Mutations in a minibinder against toxin CcdB

The target is toxin CcdB from Alphaproteobacteria.

Target sequence: MARFDVHRLKGAPDLLVVNVQAEFLDHLGSRVVVPLAPLGSVRQEVFSTLKPEIEVGGEPYILSTPDLGAALLSEFGEYVANVEARYRDDITRALDVLLTGF

Starting binder sequence: SEEDRRILAEIQRGHGEFEAFIRDFLRRRASGEANSEAAIQAFRRENTEQAKEVLRMIFVAERLLEEAAAQ

All structures and outcomes described here are computed predictions, and none has been measured in an experiment.

Variant 1. With N47F introduced into the starting binder, predicted affinity falls sharply. N47, on the binder's second helix, lies against target G69 and hydrogen-bonds to the backbone of target A70. Phenylalanine cannot make that bond, and its ring is probably too bulky so near the target's main chain. This remains an inference, since the variant cannot be placed reliably on the target. The starting binder stays as the working design.

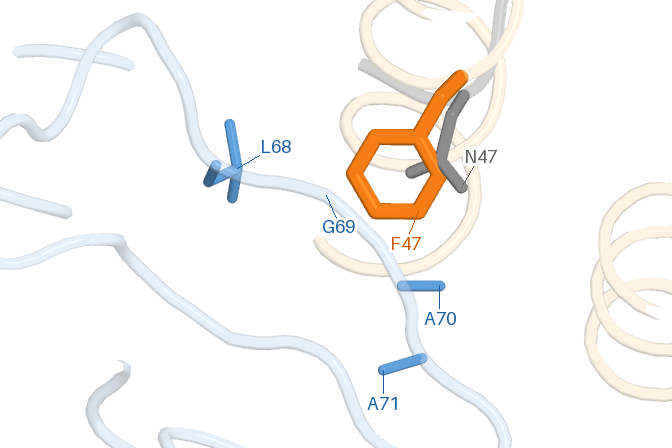
N47F, laid onto the earlier design's pose, with the old side chain in gray, the new one in orange and target L68, G69, A70 and A71 in blue. The close-ups each come from a single predicted structure, whose polar contacts are dashed; the discussion ignores those that don't recur across predictions.

Variant 2. Under K52Q, the modelled interface becomes neither stronger nor weaker. K52, also on the binder's second helix, rests against target L68 and L98, and glutamine reaches the same leucines. The lysine therefore seems to contribute through its carbon chain more than its charge. The mutation is not kept.

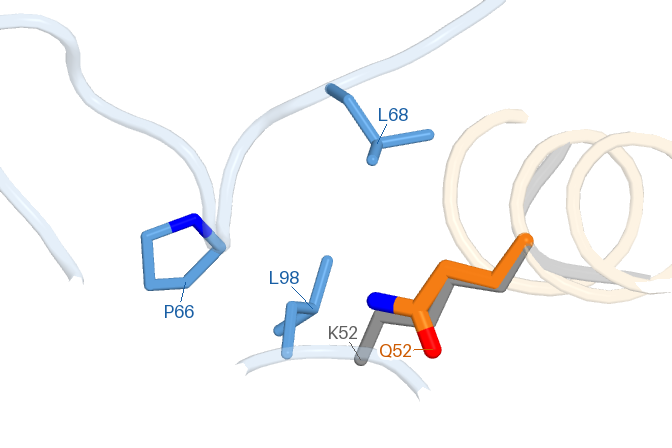
K52Q beside target P66, L68 and L98.

Variant 3. In the N47H variant, predicted binding is weaker than in the working design. No dependable binding arrangement emerges to compare with the asparagine's hold on target G69 and A70. Histidine can form hydrogen bonds, but its ring may not present a donor where the small amide does. The binder retains N47.

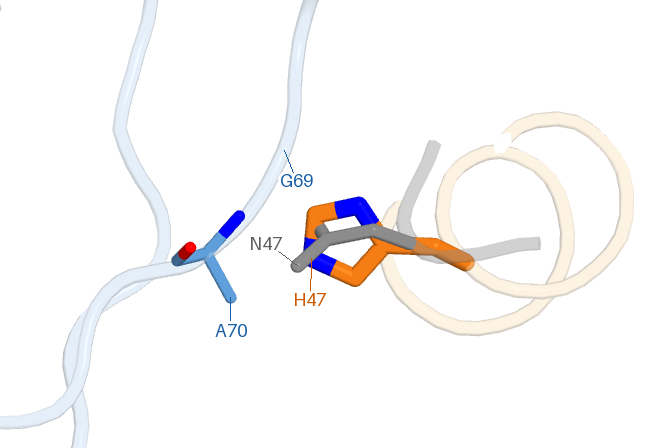
N47H near target G69 and A70.

Variant 4. Carrying E19H and A51N, the binder is predicted to underperform the working design by a wide margin. E19, on the binder's first helix, hydrogen-bonds to the backbone of target G29 and S30 and to the S30 side chain, and it touches target L72. Binder A51 sits against target G69. Histidine could disrupt the polar network, and asparagine could crowd a close approach, but the variant's placement is too uncertain to tell. Both are dropped.

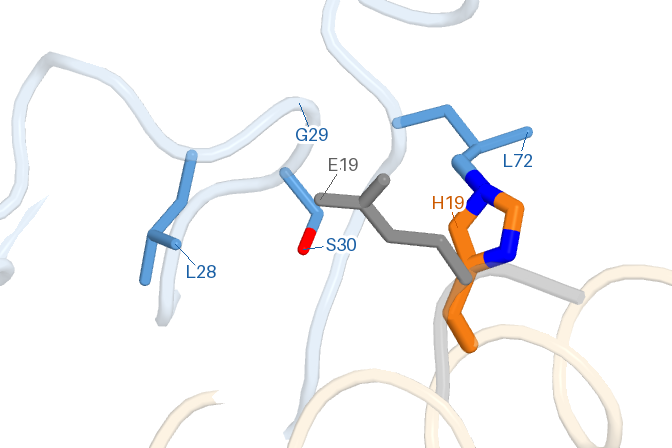
E19H with target L28, G29, S30 and L72.

Variant 5. K52F is expected to improve binding. Where lysine meets target L68 and L98, phenylalanine meets L98 and L99. A nonpolar ring plausibly suits this leucine patch better than the polar tip of lysine or glutamine. The gain comes even though binder E19 loses its bond to target G29 and binder L55 loses contact with target L95. K52F enters the working design.

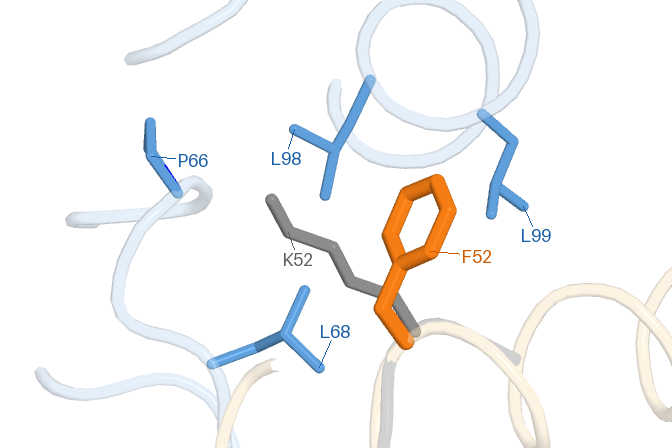
K52F among target P66, L68, L98 and L99.

Variant 6. Against the working design, the I58Q variant roughly ties on predicted affinity. I58, on the binder's second helix, touches target L25. Glutamine keeps that contact, leans on target A22, and hydrogen-bonds to target Q21 and the A22 backbone. New hydrogen bonds need not bring a net gain, because a polar group must give up its bonds to water to make them. The working design keeps I58.

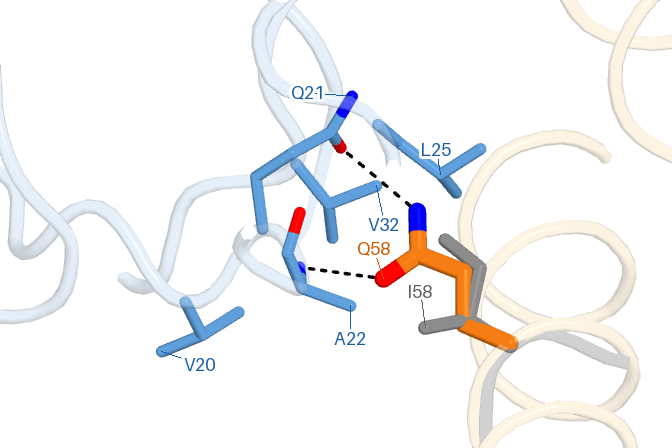
I58Q with target V20, Q21, A22, L25 and V32.

Variant 7. With N47M introduced, predicted affinity drops steeply, and the model offers no trustworthy arrangement of the complex. Methionine is flexible but cannot replace the hydrogen bond to the backbone of target A70. Taken with phenylalanine and histidine, this suggests that the site needs both the small size and the bonding geometry of asparagine. N47 stays.

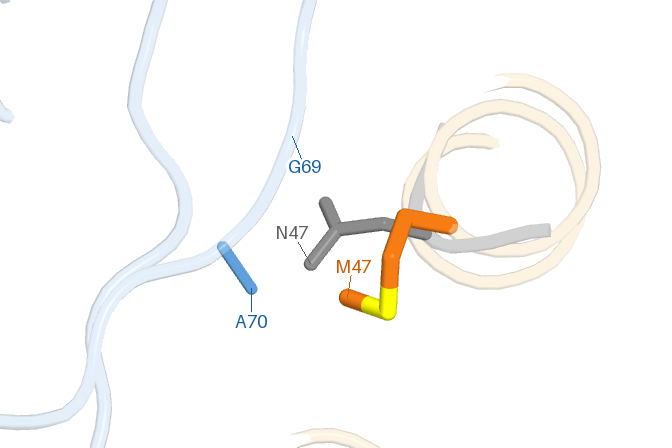
N47M next to target G69 and A70.

Variant 8. Under Q12E and L65M, the modelled interface becomes stronger. Binder residue 12, on the first helix, only grazes target H27 and L28 before and after. Binder residue 65, late in the second helix, lies against target F24 in both forms. Nearby, binder H15 trades its hydrogen bond to target S30 for simple contact. These contacts do not explain the gain, and neither mutation can be credited alone. Both are carried forward.

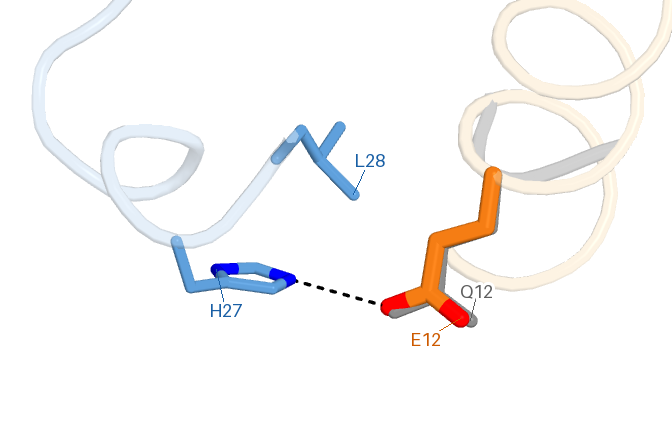
Q12E near target H27 and L28.

Variant 9. In the I58Y variant, computed binding is far weaker than in the working design. Tyrosine gives up the isoleucine's contact with target L25 and merely brushes target A22, while binder H15 loses a hydrogen bond to target Q21. Since glutamine is tolerated here, the large rigid ring is a likelier cause than polarity. The mutation is discarded.

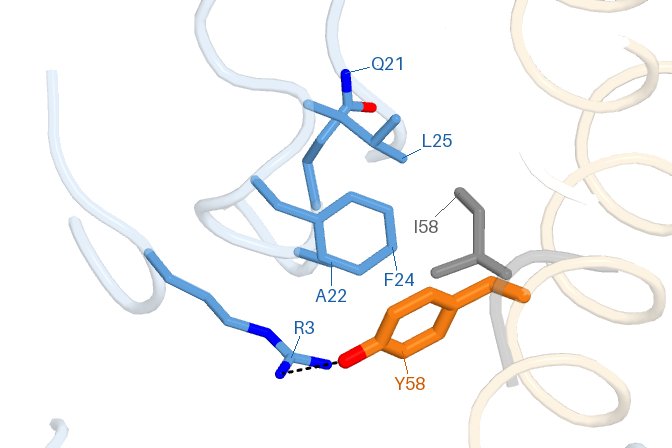
I58Y with target R3, Q21, A22, F24 and L25.

Variant 10. Carrying F52I and F59I, the binder is predicted to underperform the working design. Binder residue 52 leaves target L98 and L99 for L68. Binder residue 59, two turns along the same helix, keeps target L99 but loses D96. The shorter, branched side chains probably cover this target helix less well than the rings do, although their separate effects are unknown. Both phenylalanines stay.

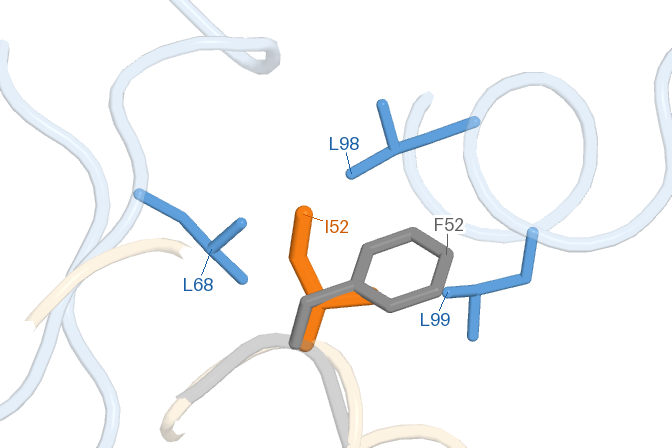
F52I beside target L68, L98 and L99.

Variant 11. F52K together with M65F is expected to weaken binding. The lysine still reaches target L98 and L99 and adds L68, while binder F65 touches target F24 as methionine does. Touching more residues is thus no guarantee of a better fit. Variant 5 points to the lost ring at position 52 as a likely cause, though M65F may contribute. Neither is kept.

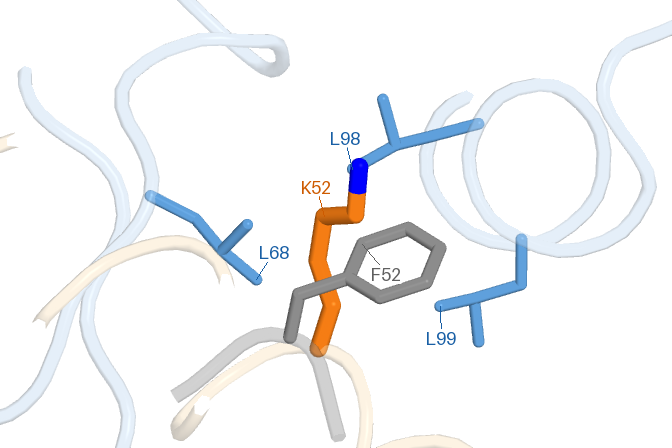
F52K with target L68, L98 and L99.

Variant 12. Against the working design, which now includes E12 and M65, the I58Q variant wins on predicted affinity. Glutamine preserves the contact with target L25, adds Q21 and A22, and hydrogen-bonds to the backbone of target V20 and A22. In variant 6 the same mutation ties, with a bond to Q21 in place of V20. The amide may be better seated in this background, which illustrates how a mutation's value can depend on the rest of the sequence. I58Q joins the working design.

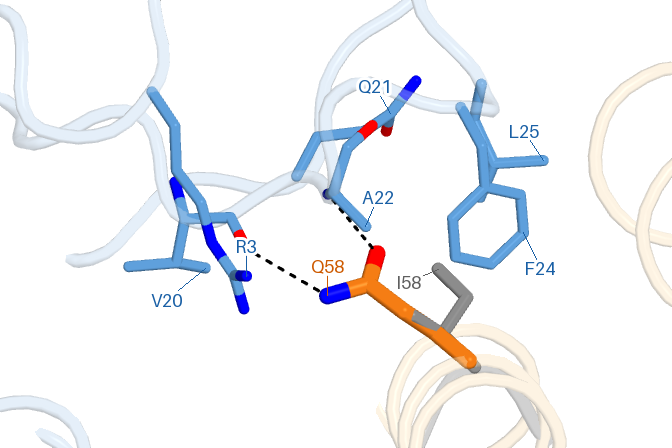
I58Q among target R3, V20, Q21, A22, F24 and L25.

Variant 13. With E53R introduced, predicted affinity holds about steady. Although it neighbors F52 on the binder's second helix, residue 53 makes no lasting contact with the target as either glutamate or arginine. That is probably why reversing its charge matters so little. E53 is retained.

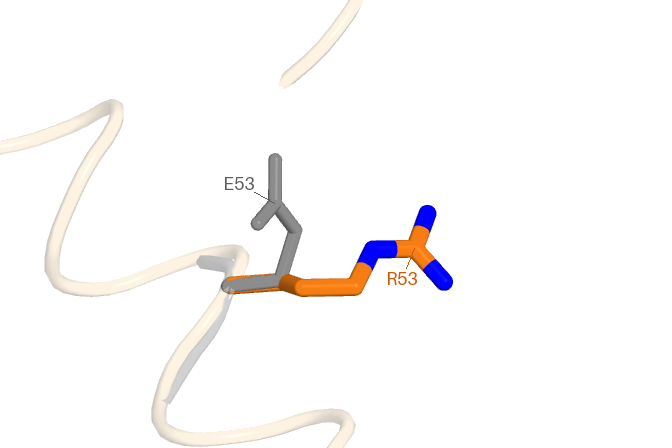
E53R, with no target residue close enough to be drawn.

Variant 14. Under R23I and F52W, the modelled interface becomes weaker. R23, on the binder's first helix, lies along target L72, which the shorter isoleucine scarcely reaches. Tryptophan at binder position 52 keeps target L98 but exchanges L99 for L68. Either the lost reach or the shifted ring could account for the decline, and both mutations are dropped.

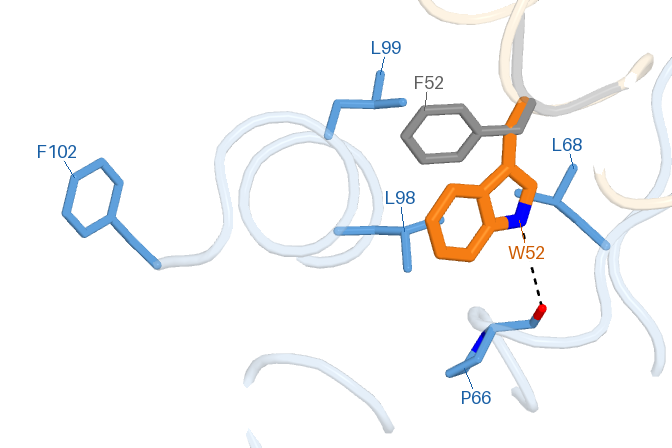
F52W with target P66, L68, L98, L99 and F102.

Variant 15. In the variant with F59I and E62K, predicted binding is weaker than in the working design. E62, on the binder's second helix, forms a salt bridge with target R3 and touches target A22 and F24. Lysine keeps only the F24 contact and puts a positive charge beside the arginine. Repulsion is a plausible cost, but binder residue 59 also loses target D96, so the blame cannot be divided. Neither mutation is kept.

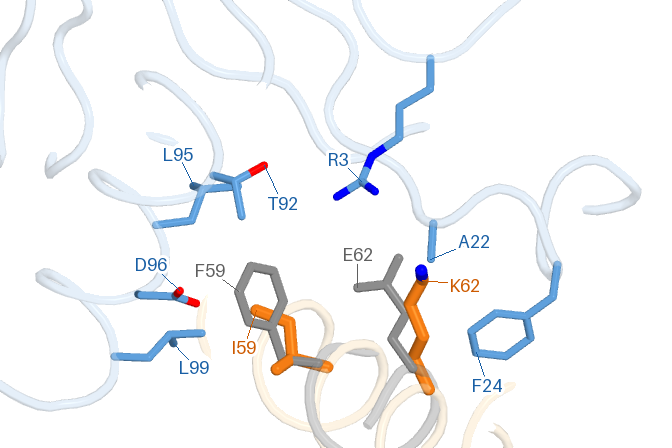
E62K and F59I with target R3, A22, F24, L95, D96 and L99.

Variant 16. Carrying F52Y and R56G, the binder is expected to underperform the working design. Tyrosine hydrogen-bonds to the backbone of target P66 and contacts target L68, L98 and F102, but lets go of L99. Binder residue 56 only skims target L99 in either form, yet glycine tends to destabilize a helix and could do harm without changing a contact. F52 and R56 both stay.

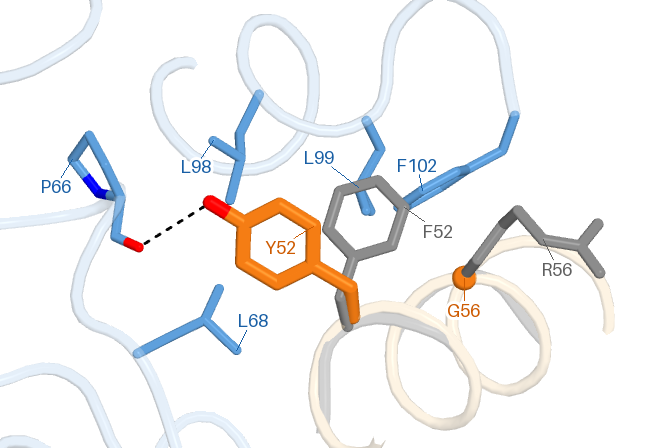
F52Y and R56G near target P66, L68, L98, L99 and F102.

Variant 17. F18I together with V60E is expected to improve binding greatly. On the binder's first helix, residue 18 keeps target A70 and gives up S30. New contacts appear between binder E12 and target L28, binder I22 and target A71, and binder A51 and target A70, while binder L55 and E62 lose target L68 and A22, respectively. The smaller side chain may let the helices settle differently against the target. Binder residue 60 has no stable target contact before or after, though glutamate generally suits a helix better than valine. The effects are not separated, and both mutations enter the working design.

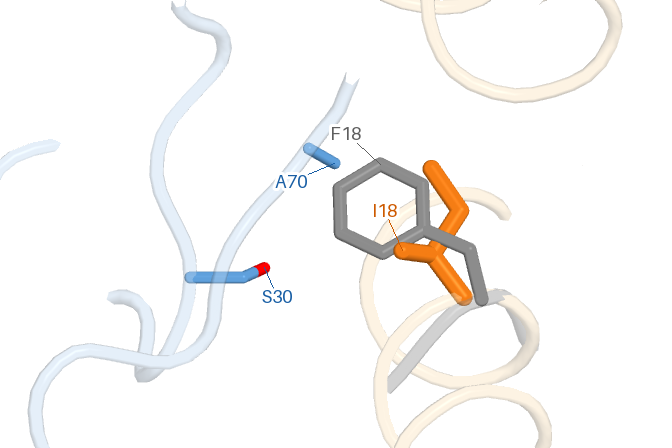
F18I beside target S30 and A70.

Variant 18. Against the working design, the variant with E19D and R23K comes out about level on predicted affinity. Aspartate keeps the hydrogen bond to the target S30 side chain and the contact with target L72, but loses the backbone bonds to G29 and S30. Lysine rests on target L72 as arginine does. Those backbone bonds thus appear dispensable in this setting. The working design is unchanged.

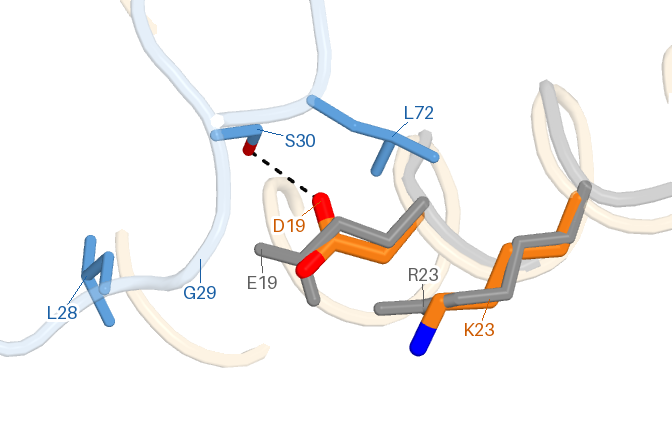
E19D and R23K with target L28, G29, S30 and L72.

Variant 19. With L26Q and E62R introduced, predicted affinity falls. L26, on the binder's first helix, presses against target E75, whereas glutamine makes only glancing contact with target L72 and E75. Arginine at binder position 62 loses target F24 and replaces the salt bridge to target R3 with a pairing of like charges. This echoes variant 15, although again a second mutation may share the cost. Both are discarded.

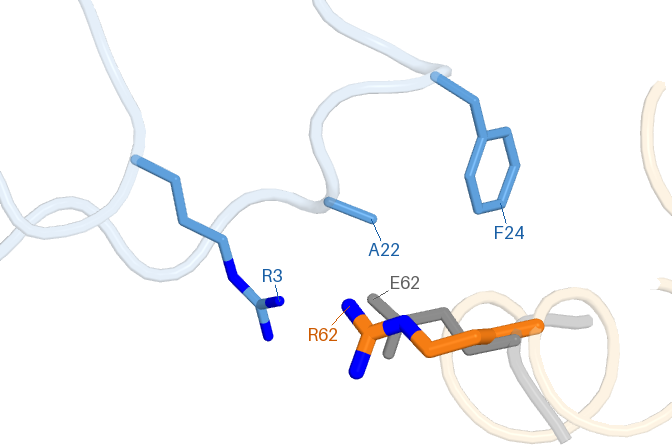
E62R near target R3, A22 and F24.

The best design overall is variant 17, which is predicted to bind far better than the starting binder. It carries Q12E, F18I, K52F, I58Q, V60E and L65M.

Final binder sequence: SEEDRRILAEIERGHGEIEAFIRDFLRRRASGEANSEAAIQAFRRENTEQAFEVLRMQFEAERLMEEAAAQ

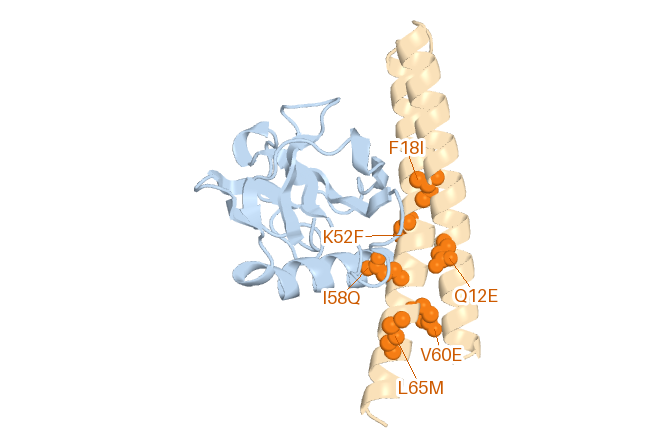
The whole final complex, with the target in pale blue, the binder in pale orange and the side chains that differ from the start as orange spheres.

For this target, the predictions favor nonpolar cover for the helix bearing target L95, L98 and L99, supplied by binder F52, L55 and F59. Phenylalanine is the best supported choice at position 52. Isoleucine, tryptophan and tyrosine there all lose target L99 and occur in poorer variants, as does isoleucine at 59, which keeps L99 but loses D96. Each of these comes with a second mutation. Further packing comes from binder I18 and I22 on the target strand from A70 to L72, and from binder L8, I11, A61 and M65 around target F24 and L25. The support for I18 comes jointly with E60, and that for M65 jointly with E12.

Among the binder's polar positions, the predictions favor asparagine at 47 for the backbone of target A70 and, in the final background, glutamine at 58 for the backbone of target V20 and A22. They also favor an acidic side chain at 19 for target S30 and glutamate at 62 opposite target R3. They argue most clearly against larger replacements for binder N47 and against tyrosine at 58. On the less direct evidence of paired mutations, they also disfavor a positive charge at 62, glycine at 56, and the combination of E19H with A51N.